# Nanobody design against a Bacillota DUF1893 domain-containing protein

Target sequence: MESLMKILKEEHLSCIVSQNNHIYKEKADGIRPILTLLDKGVLKDAQIADKVIGKAAAMMLVFGGIKEVHAGVISEPALHFLQAHHILVHYELLVPNIINRKKDGICPMETCVLHIDDMELAYHKLVHLLAQMTK

Starting nanobody, numbered sequentially along the chain: QVQLVESGGGLVQAGGSLRLSCAASGFNSNIGIVYWYRQAPGKEREWVAAIFLYSGSTEYADSVKGRFTISRDNAKNTVYLQMNSLKPEDTAVYYCYVKLLRGYWGQGTQVTVSA

Predicted starting complex, target first:
Amino acid sequence: MESLMKILKEEHLSCIVSQNNHIYKEKADGIRPILTLLDKGVLKDAQIADKVIGKAAAMMLVFGGIKEVHAGVISEPALHFLQAHHILVHYELLVPNIINRKKDGICPMETCVLHIDDMELAYHKLVHLLAQMTK
Amino acid sequence: QVQLVESGGGLVQAGGSLRLSCAASGFNSNIGIVYWYRQAPGKEREWVAAIFLYSGSTEYADSVKGRFTISRDNAKNTVYLQMNSLKPEDTAVYYCYVKLLRGYWGQGTQVTVSA
Repeated sequence: MESLMKILKEEHLSCIVSQNNHIYKEKADGIRPILTLLDKGVLKDAQIADKVIGKAAAMMLVFGGIKEVHAGVISEPALHFLQAHHILVHYELLVPNIINRKKDGICPMETCVLHIDDMELAYHKLVHLLAQMTK
Repeated sequence: QVQLVESGGGLVQAGGSLRLSCAASGFNSNIGIVYWYRQAPGKEREWVAAIFLYSGSTEYADSVKGRFTISRDNAKNTVYLQMNSLKPEDTAVYYCYVKLLRGYWGQGTQVTVSA
């Protein structure tokens, strides 16, 4: 409940997931922690608290079967996607888009999925993009 | 720990059939793509078939279209390759491979088709 967002802030996490009373904590930025949890099936029927949620993360949360989302910052495309899939969403700040770390453009992961609604397609594109960026 | 275990290989006469199984565990079985590959002696590993686990969409190499069928049993977390009208050139070690954030290979199962 509220305790997930509190723990997130107190422990300086990027995300925290509660699934069937098991807690998963991540400090790494970006989409990789979400994809890791997705691959392991730990998003299914879970609650998540996350610092920053863009459309890419939102799509992967829905794809993983997330039940409830608590965001520090959420983008408009992310909020609309979650609401269209009937996910319970709470957020502290709504922004038009998630900006890259240099603050000179939209995050590459957001650009990747901007015009995609197919979650399976989005998954494969995000995995591919992430592999290219770590080379 | 993602694990893939192939089974169902063996010796069969040309024109016969076999069904290969790939039992999968340790990952979200509703996502990713499962592939069958094969490798004949002295040749490179080649793609045979694929199934997209979410949509159920399937794809096949031209050399096996109409003879092989990839399918999945969601209840058993198992992907199958039904091989009909087998030919000696189908002789190979058959591998399953799943692509998630990382890729994972099975150990392979031998299929031998005698003339």

All structures and binding effects described here come from computation, not measurement.

## 1. N to M at position 28

Binder N28, in CDR1, hydrogen-bonds to the backbone of target L38, makes a backbone-to-backbone hydrogen bond with D39, and lies against D39 and G41. With methionine here, predicted affinity is lowered relative to the parent, the best design so far.

M28 keeps the backbone bond and touches target G41 and G64, but loses the bond to L38. That bond probably needs the asparagine amide. N28 stays.

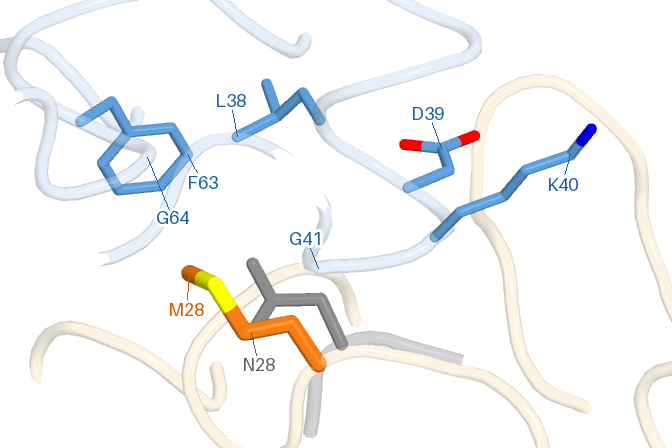
N to M at position 28 near target L38, D39 and G41, with the old side chain gray, the new one orange and target residues blue. These views use one predicted model apiece and draw its polar contacts as dashes; some don't hold up in repeat predictions, and the text doesn't count them.

## 2. I to V at position 31 and F to Y at position 52

Binder I31 (CDR1) contacts target L38, D39, F63 and Y123, while F52 (CDR2) rests on E120. Together, the substitutions are predicted to favor binding.

V31 gives up D39 but keeps its hydrophobic partners, and Y52 reaches target H124 as well as E120. A snugger fit at 31 or the added contact at 52 could be responsible. Both carry forward.

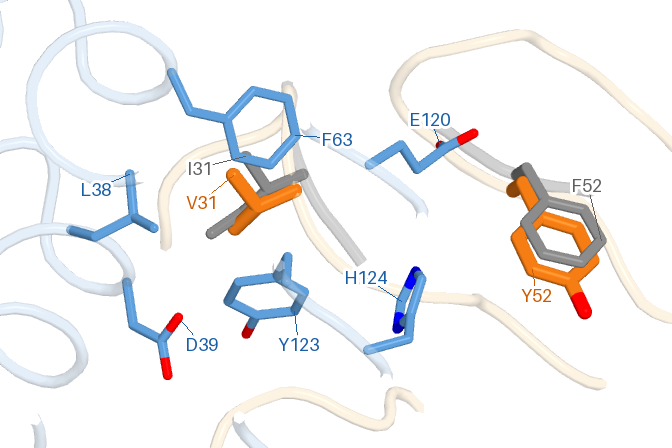
I to V at position 31 and F to Y at position 52, with target L38, F63, E120, Y123 and H124.

## 3. V to L at position 31

Binder V31 sits against target L38, F63 and Y123. Leucine, placed in the parent, shifts predicted binding very unfavorably.

L31 keeps these partners and adds D39. Elsewhere, binder L101 gains target T36, and binder N28 stops packing against D39. Unlike valine and isoleucine, leucine branches away from the backbone, which may crowd this patch and displace the loop. V31 stays.

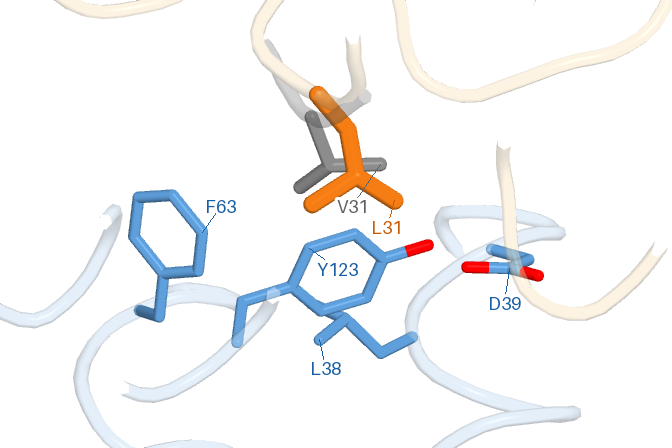
V to L at position 31, with target L38, D39, F63 and Y123.

## 4. S to D at position 55

Binder S55, in CDR2, hydrogen-bonds to target E120 through both backbone and side chain. The computed call for the aspartate mutant is greatly weakened binding.

No reliable bound arrangement emerges. Replacing a hydroxyl donor with a negative charge beside a glutamate likely turns attraction into repulsion. S55 stays.

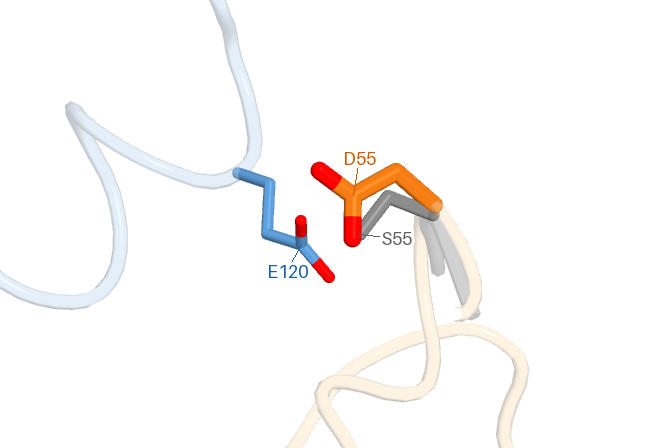
S to D at position 55 beside target E120, with the mutant laid onto the parent's pose.

## 5. N to I at position 28

Binder N28 ties CDR1 to target L38, D39 and G41. With isoleucine applied, binding is expected to be sharply reduced.

I28 makes no lasting contact, although neighboring binder S29 now touches target D39. Like methionine, isoleucine lacks an amide, and its branching may also disturb the backbone bond. The parent is kept.

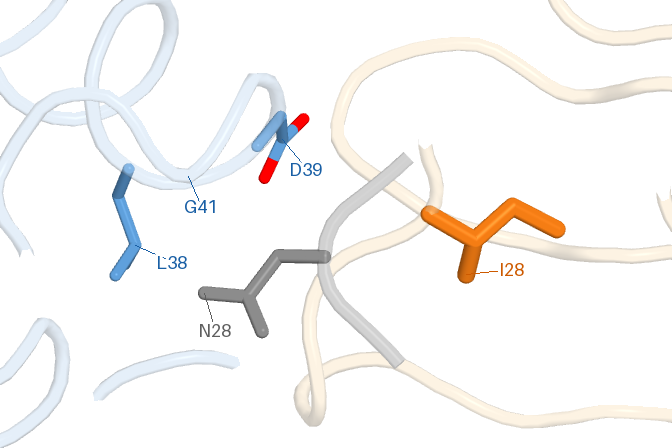
N to I at position 28, with target L38, D39 and G41.

## 6. L to F at position 100

Consider phenylalanine in place of binder L100, a CDR3 residue that leans on target D39. Predicted affinity falls far below the parent's.

The model cannot place this mutant with confidence, so contacts offer no explanation. A rigid ring may simply fit poorly here. L100 stays.

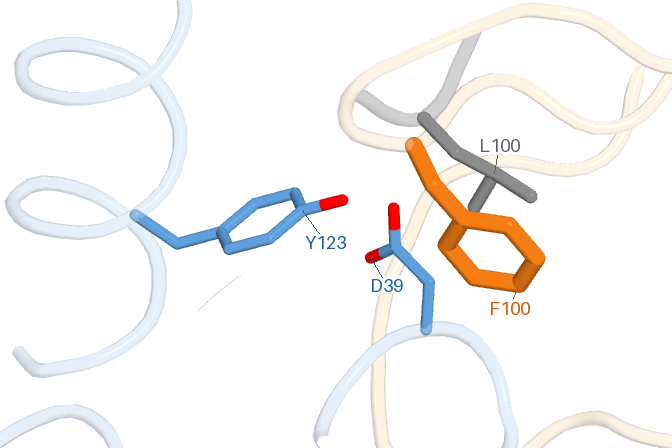
L to F at position 100, with target D39 and Y123.

## 7. Y to A at position 54 and L to V at position 100

Binder Y54 (CDR2) lies on target F63 and E120 and hydrogen-bonds to E120 through its backbone, while L100 touches D39. The pair strongly disfavors binding in the model.

A54 and V100 keep the same partners. Smaller side chains presumably bury less surface, especially where a ring is lost, but neither substitution is tested alone. Both are dropped.

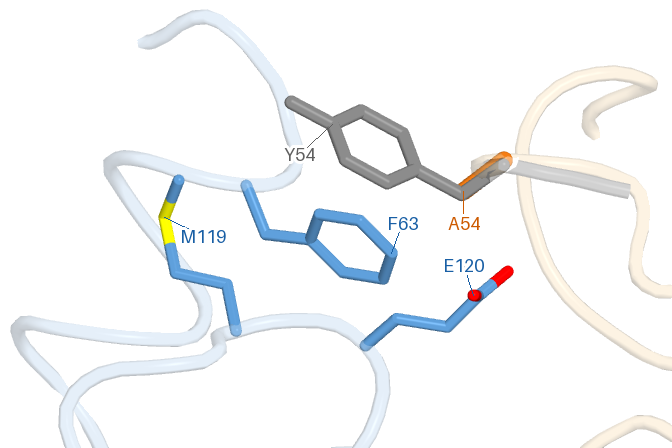
Y to A at position 54, with target F63, M119 and E120.

## 8. R to E at position 102

Binder R102, in CDR3, has no persistent contact with the target. Glutamate, placed in the parent, shifts predicted binding favorably.

E102 forms a salt bridge with R32, on a target helix. The reversal probably helps by putting a complementary charge where a like charge sat. This mutant becomes the parent.

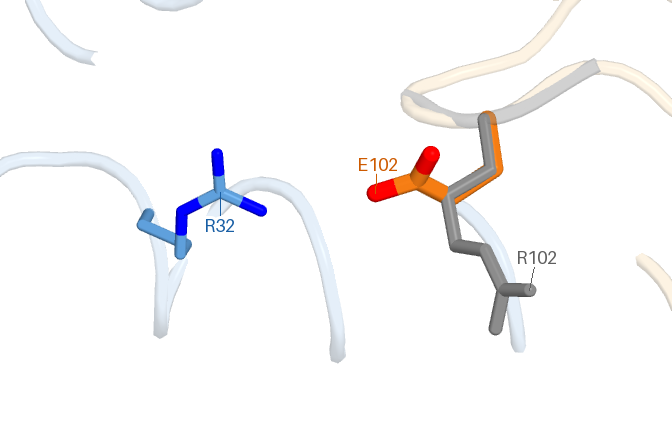
R to E at position 102, with target R32.

## 9. S to P at position 29 and I to A at position 33

In CDR1, binder S29 makes no stable target contact, and I33 presses on target H124. The computed call for this mutant is improved binding.

P29 also stays clear of the target, A33 only grazes H124, and binder Y52 loses target E120. These contacts do not explain the gain. Proline might stiffen the loop, or alanine might relieve crowding. Both carry forward.

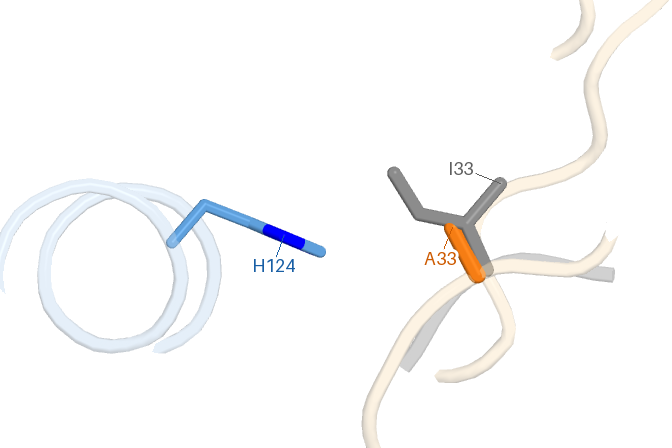
I to A at position 33, with target H124.

## 10. N to K at position 28 and L to M at position 53

Binder N28 hydrogen-bonds to target L38 and D39, while L53 (CDR2) just brushes E120. With both substitutions applied, binding is expected to be greatly reduced.

K28 holds no steady contact, M53 remains marginal, and binder L101 loses a contact the parent makes with target R32. Losing the asparagine's bonds fits the earlier results at 28, though M53 may contribute. Neither is kept.

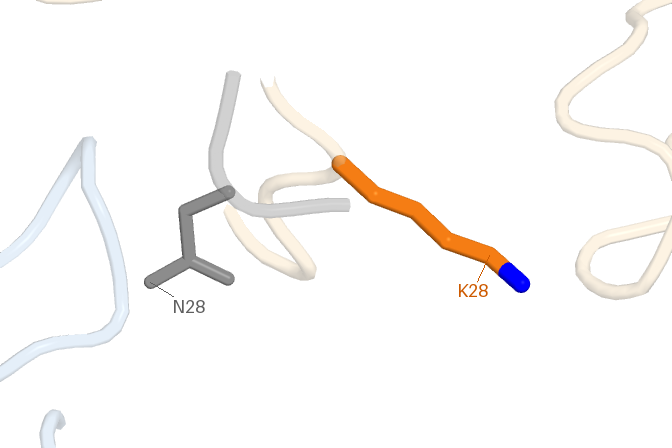
N to K at position 28, with the parent laid onto the new pose and no target residue near enough to draw.

## 11. L to V at position 101

Consider valine in place of binder L101 (CDR3), which contacts target R32 and L35 and hydrogen-bonds through its backbone to D39 and Y123. Predicted affinity is neither clearly raised nor lowered.

V101 retains L35 and the D39 bond but loses R32 and the Y123 bond, suggesting that those last two are dispensable here. The parent keeps L101.

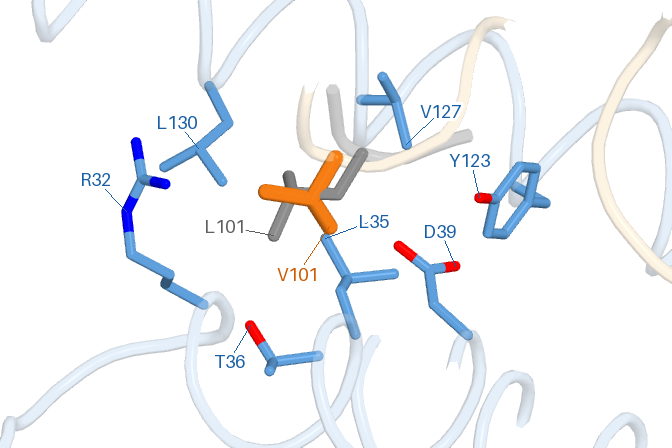
L to V at position 101, with target R32, L35, D39 and Y123.

## 12. L to M at position 53 and Y to W at position 54

Binder L53 skims target E120, while Y54 contacts F63 and E120 and makes a backbone hydrogen bond to the latter. These CDR2 substitutions are predicted to disfavor binding.

The partners are unchanged and do not account for the decline. Tryptophan may be too bulky, but an effect of methionine cannot be excluded. Both are dropped.

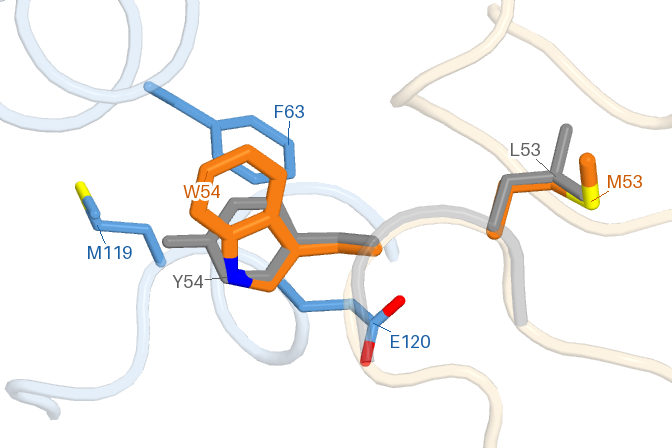
Y to W at position 54 and L to M at position 53, with target F63, M119 and E120.

## 13. Y to F at position 52 and L to I at position 101

Binder Y52 rests on target H124, and L101 engages R32, L35, D39 and Y123. Placed in the parent, the pair shifts computed binding unfavorably.

F52 still touches H124. I101 packs against target L35 and D39 and keeps the D39 bond, but loses R32 and Y123. Valine lost those without evident cost, so isoleucine's shape or the missing hydroxyl at 52 may matter more. The parent stands.

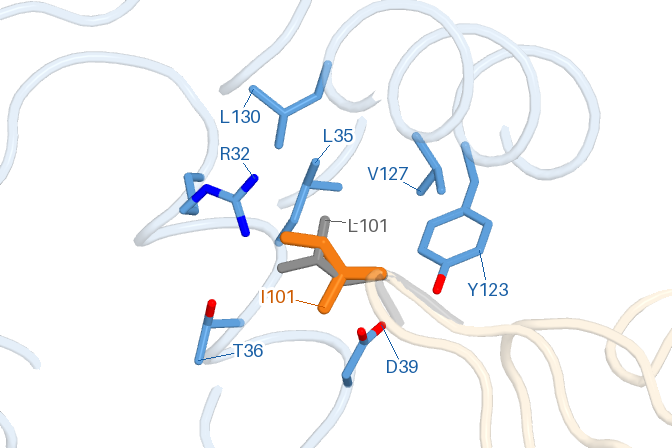
L to I at position 101, with target R32, L35, D39 and Y123.

## 14. A to V at position 33 and L to I at position 101

Binder A33 hardly reaches target H124, while L101 contacts R32 and L35 and bonds to D39 and Y123. The computed call is weakened binding.

V33 packs against H124, and binder Y52 regains target E120. I101 touches target L35, T36 and D39 and keeps only the D39 bond. The added contacts bring no net benefit, perhaps reflecting crowding at either position. Neither substitution is kept.

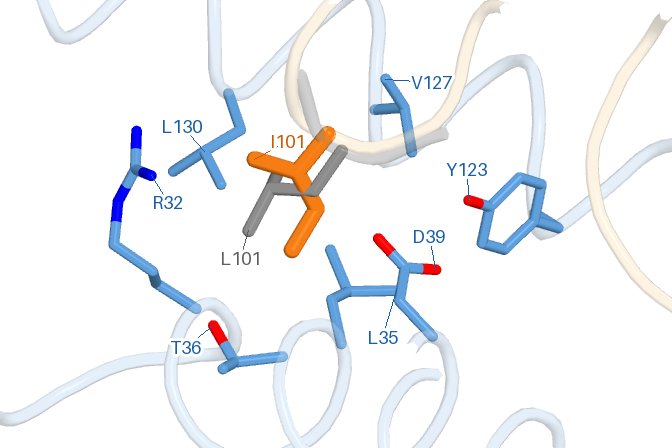
L to I at position 101, with target L35, T36, D39 and Y123.

## 15. V to T at position 31 and L to I at position 101

Binder V31 meets target L38, F63 and Y123, and L101 also reaches Y123 through a backbone bond. With both substitutions applied, binding is expected to be sharply reduced.

T31 loses Y123, and I101 behaves as in the previous mutant. The drop exceeds those of the other I101 mutants, hinting that a hydroxyl suits the hydrophobic patch at 31 poorly, though this is not isolated. Both are dropped.

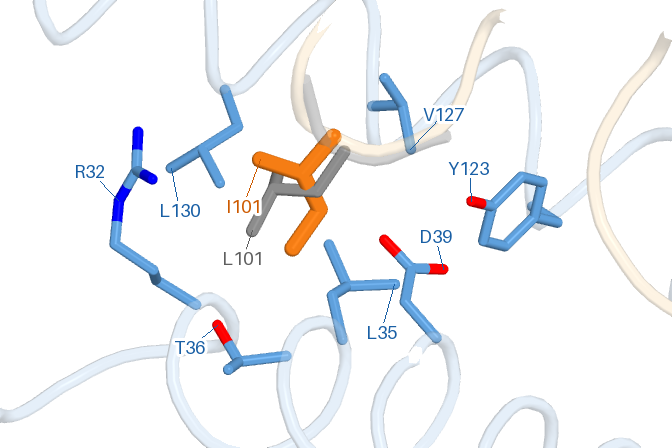
L to I at position 101, with target R32, L35, T36 and Y123.

## What the predictions favor

The best design is mutant 9, which carries P29, V31, A33, Y52 and E102. Its interface is modelled confidently, and it is predicted to bind far better than the starting nanobody.

Final sequence: QVQLVESGGGLVQAGGSLRLSCAASGFNPNVGAVYWYRQAPGKEREWVAAIYLYSGSTEYADSVKGRFTISRDNAKNTVYLQMNSLKPEDTAVYYCYVKLLEGYWGQGTQVTVSA

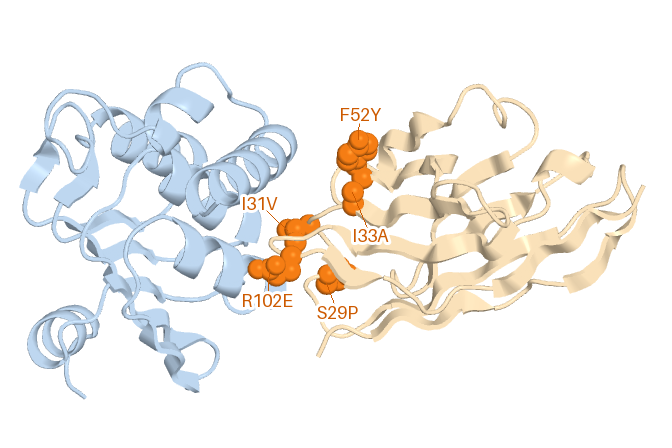
The final complex, with the target pale blue, the binder pale orange and side chains that differ from the start as orange spheres.

On this largely helical site, the predictions favor asparagine at binder position 28, bonding to the backbone of target L38 and D39, and a compact hydrophobic valine at 31, against L38, F63 and Y123. In CDR2, they favor Y52 on target H124, Y54 on F63 and E120, and a small hydrogen-bond donor, S55, facing E120. In CDR3, leucine or valine at 101 covers target L35 while its backbone bonds to D39, and an acidic residue at 102 pairs with target R32. P29 and A33 are supported only as a pair.

The predictions argue against replacing binder N28 or placing leucine at 31, aspartate at 55 or phenylalanine at 100. Threonine at 31, alanine or tryptophan at 54 and isoleucine at 101 are also suspect, though each appears only alongside another substitution.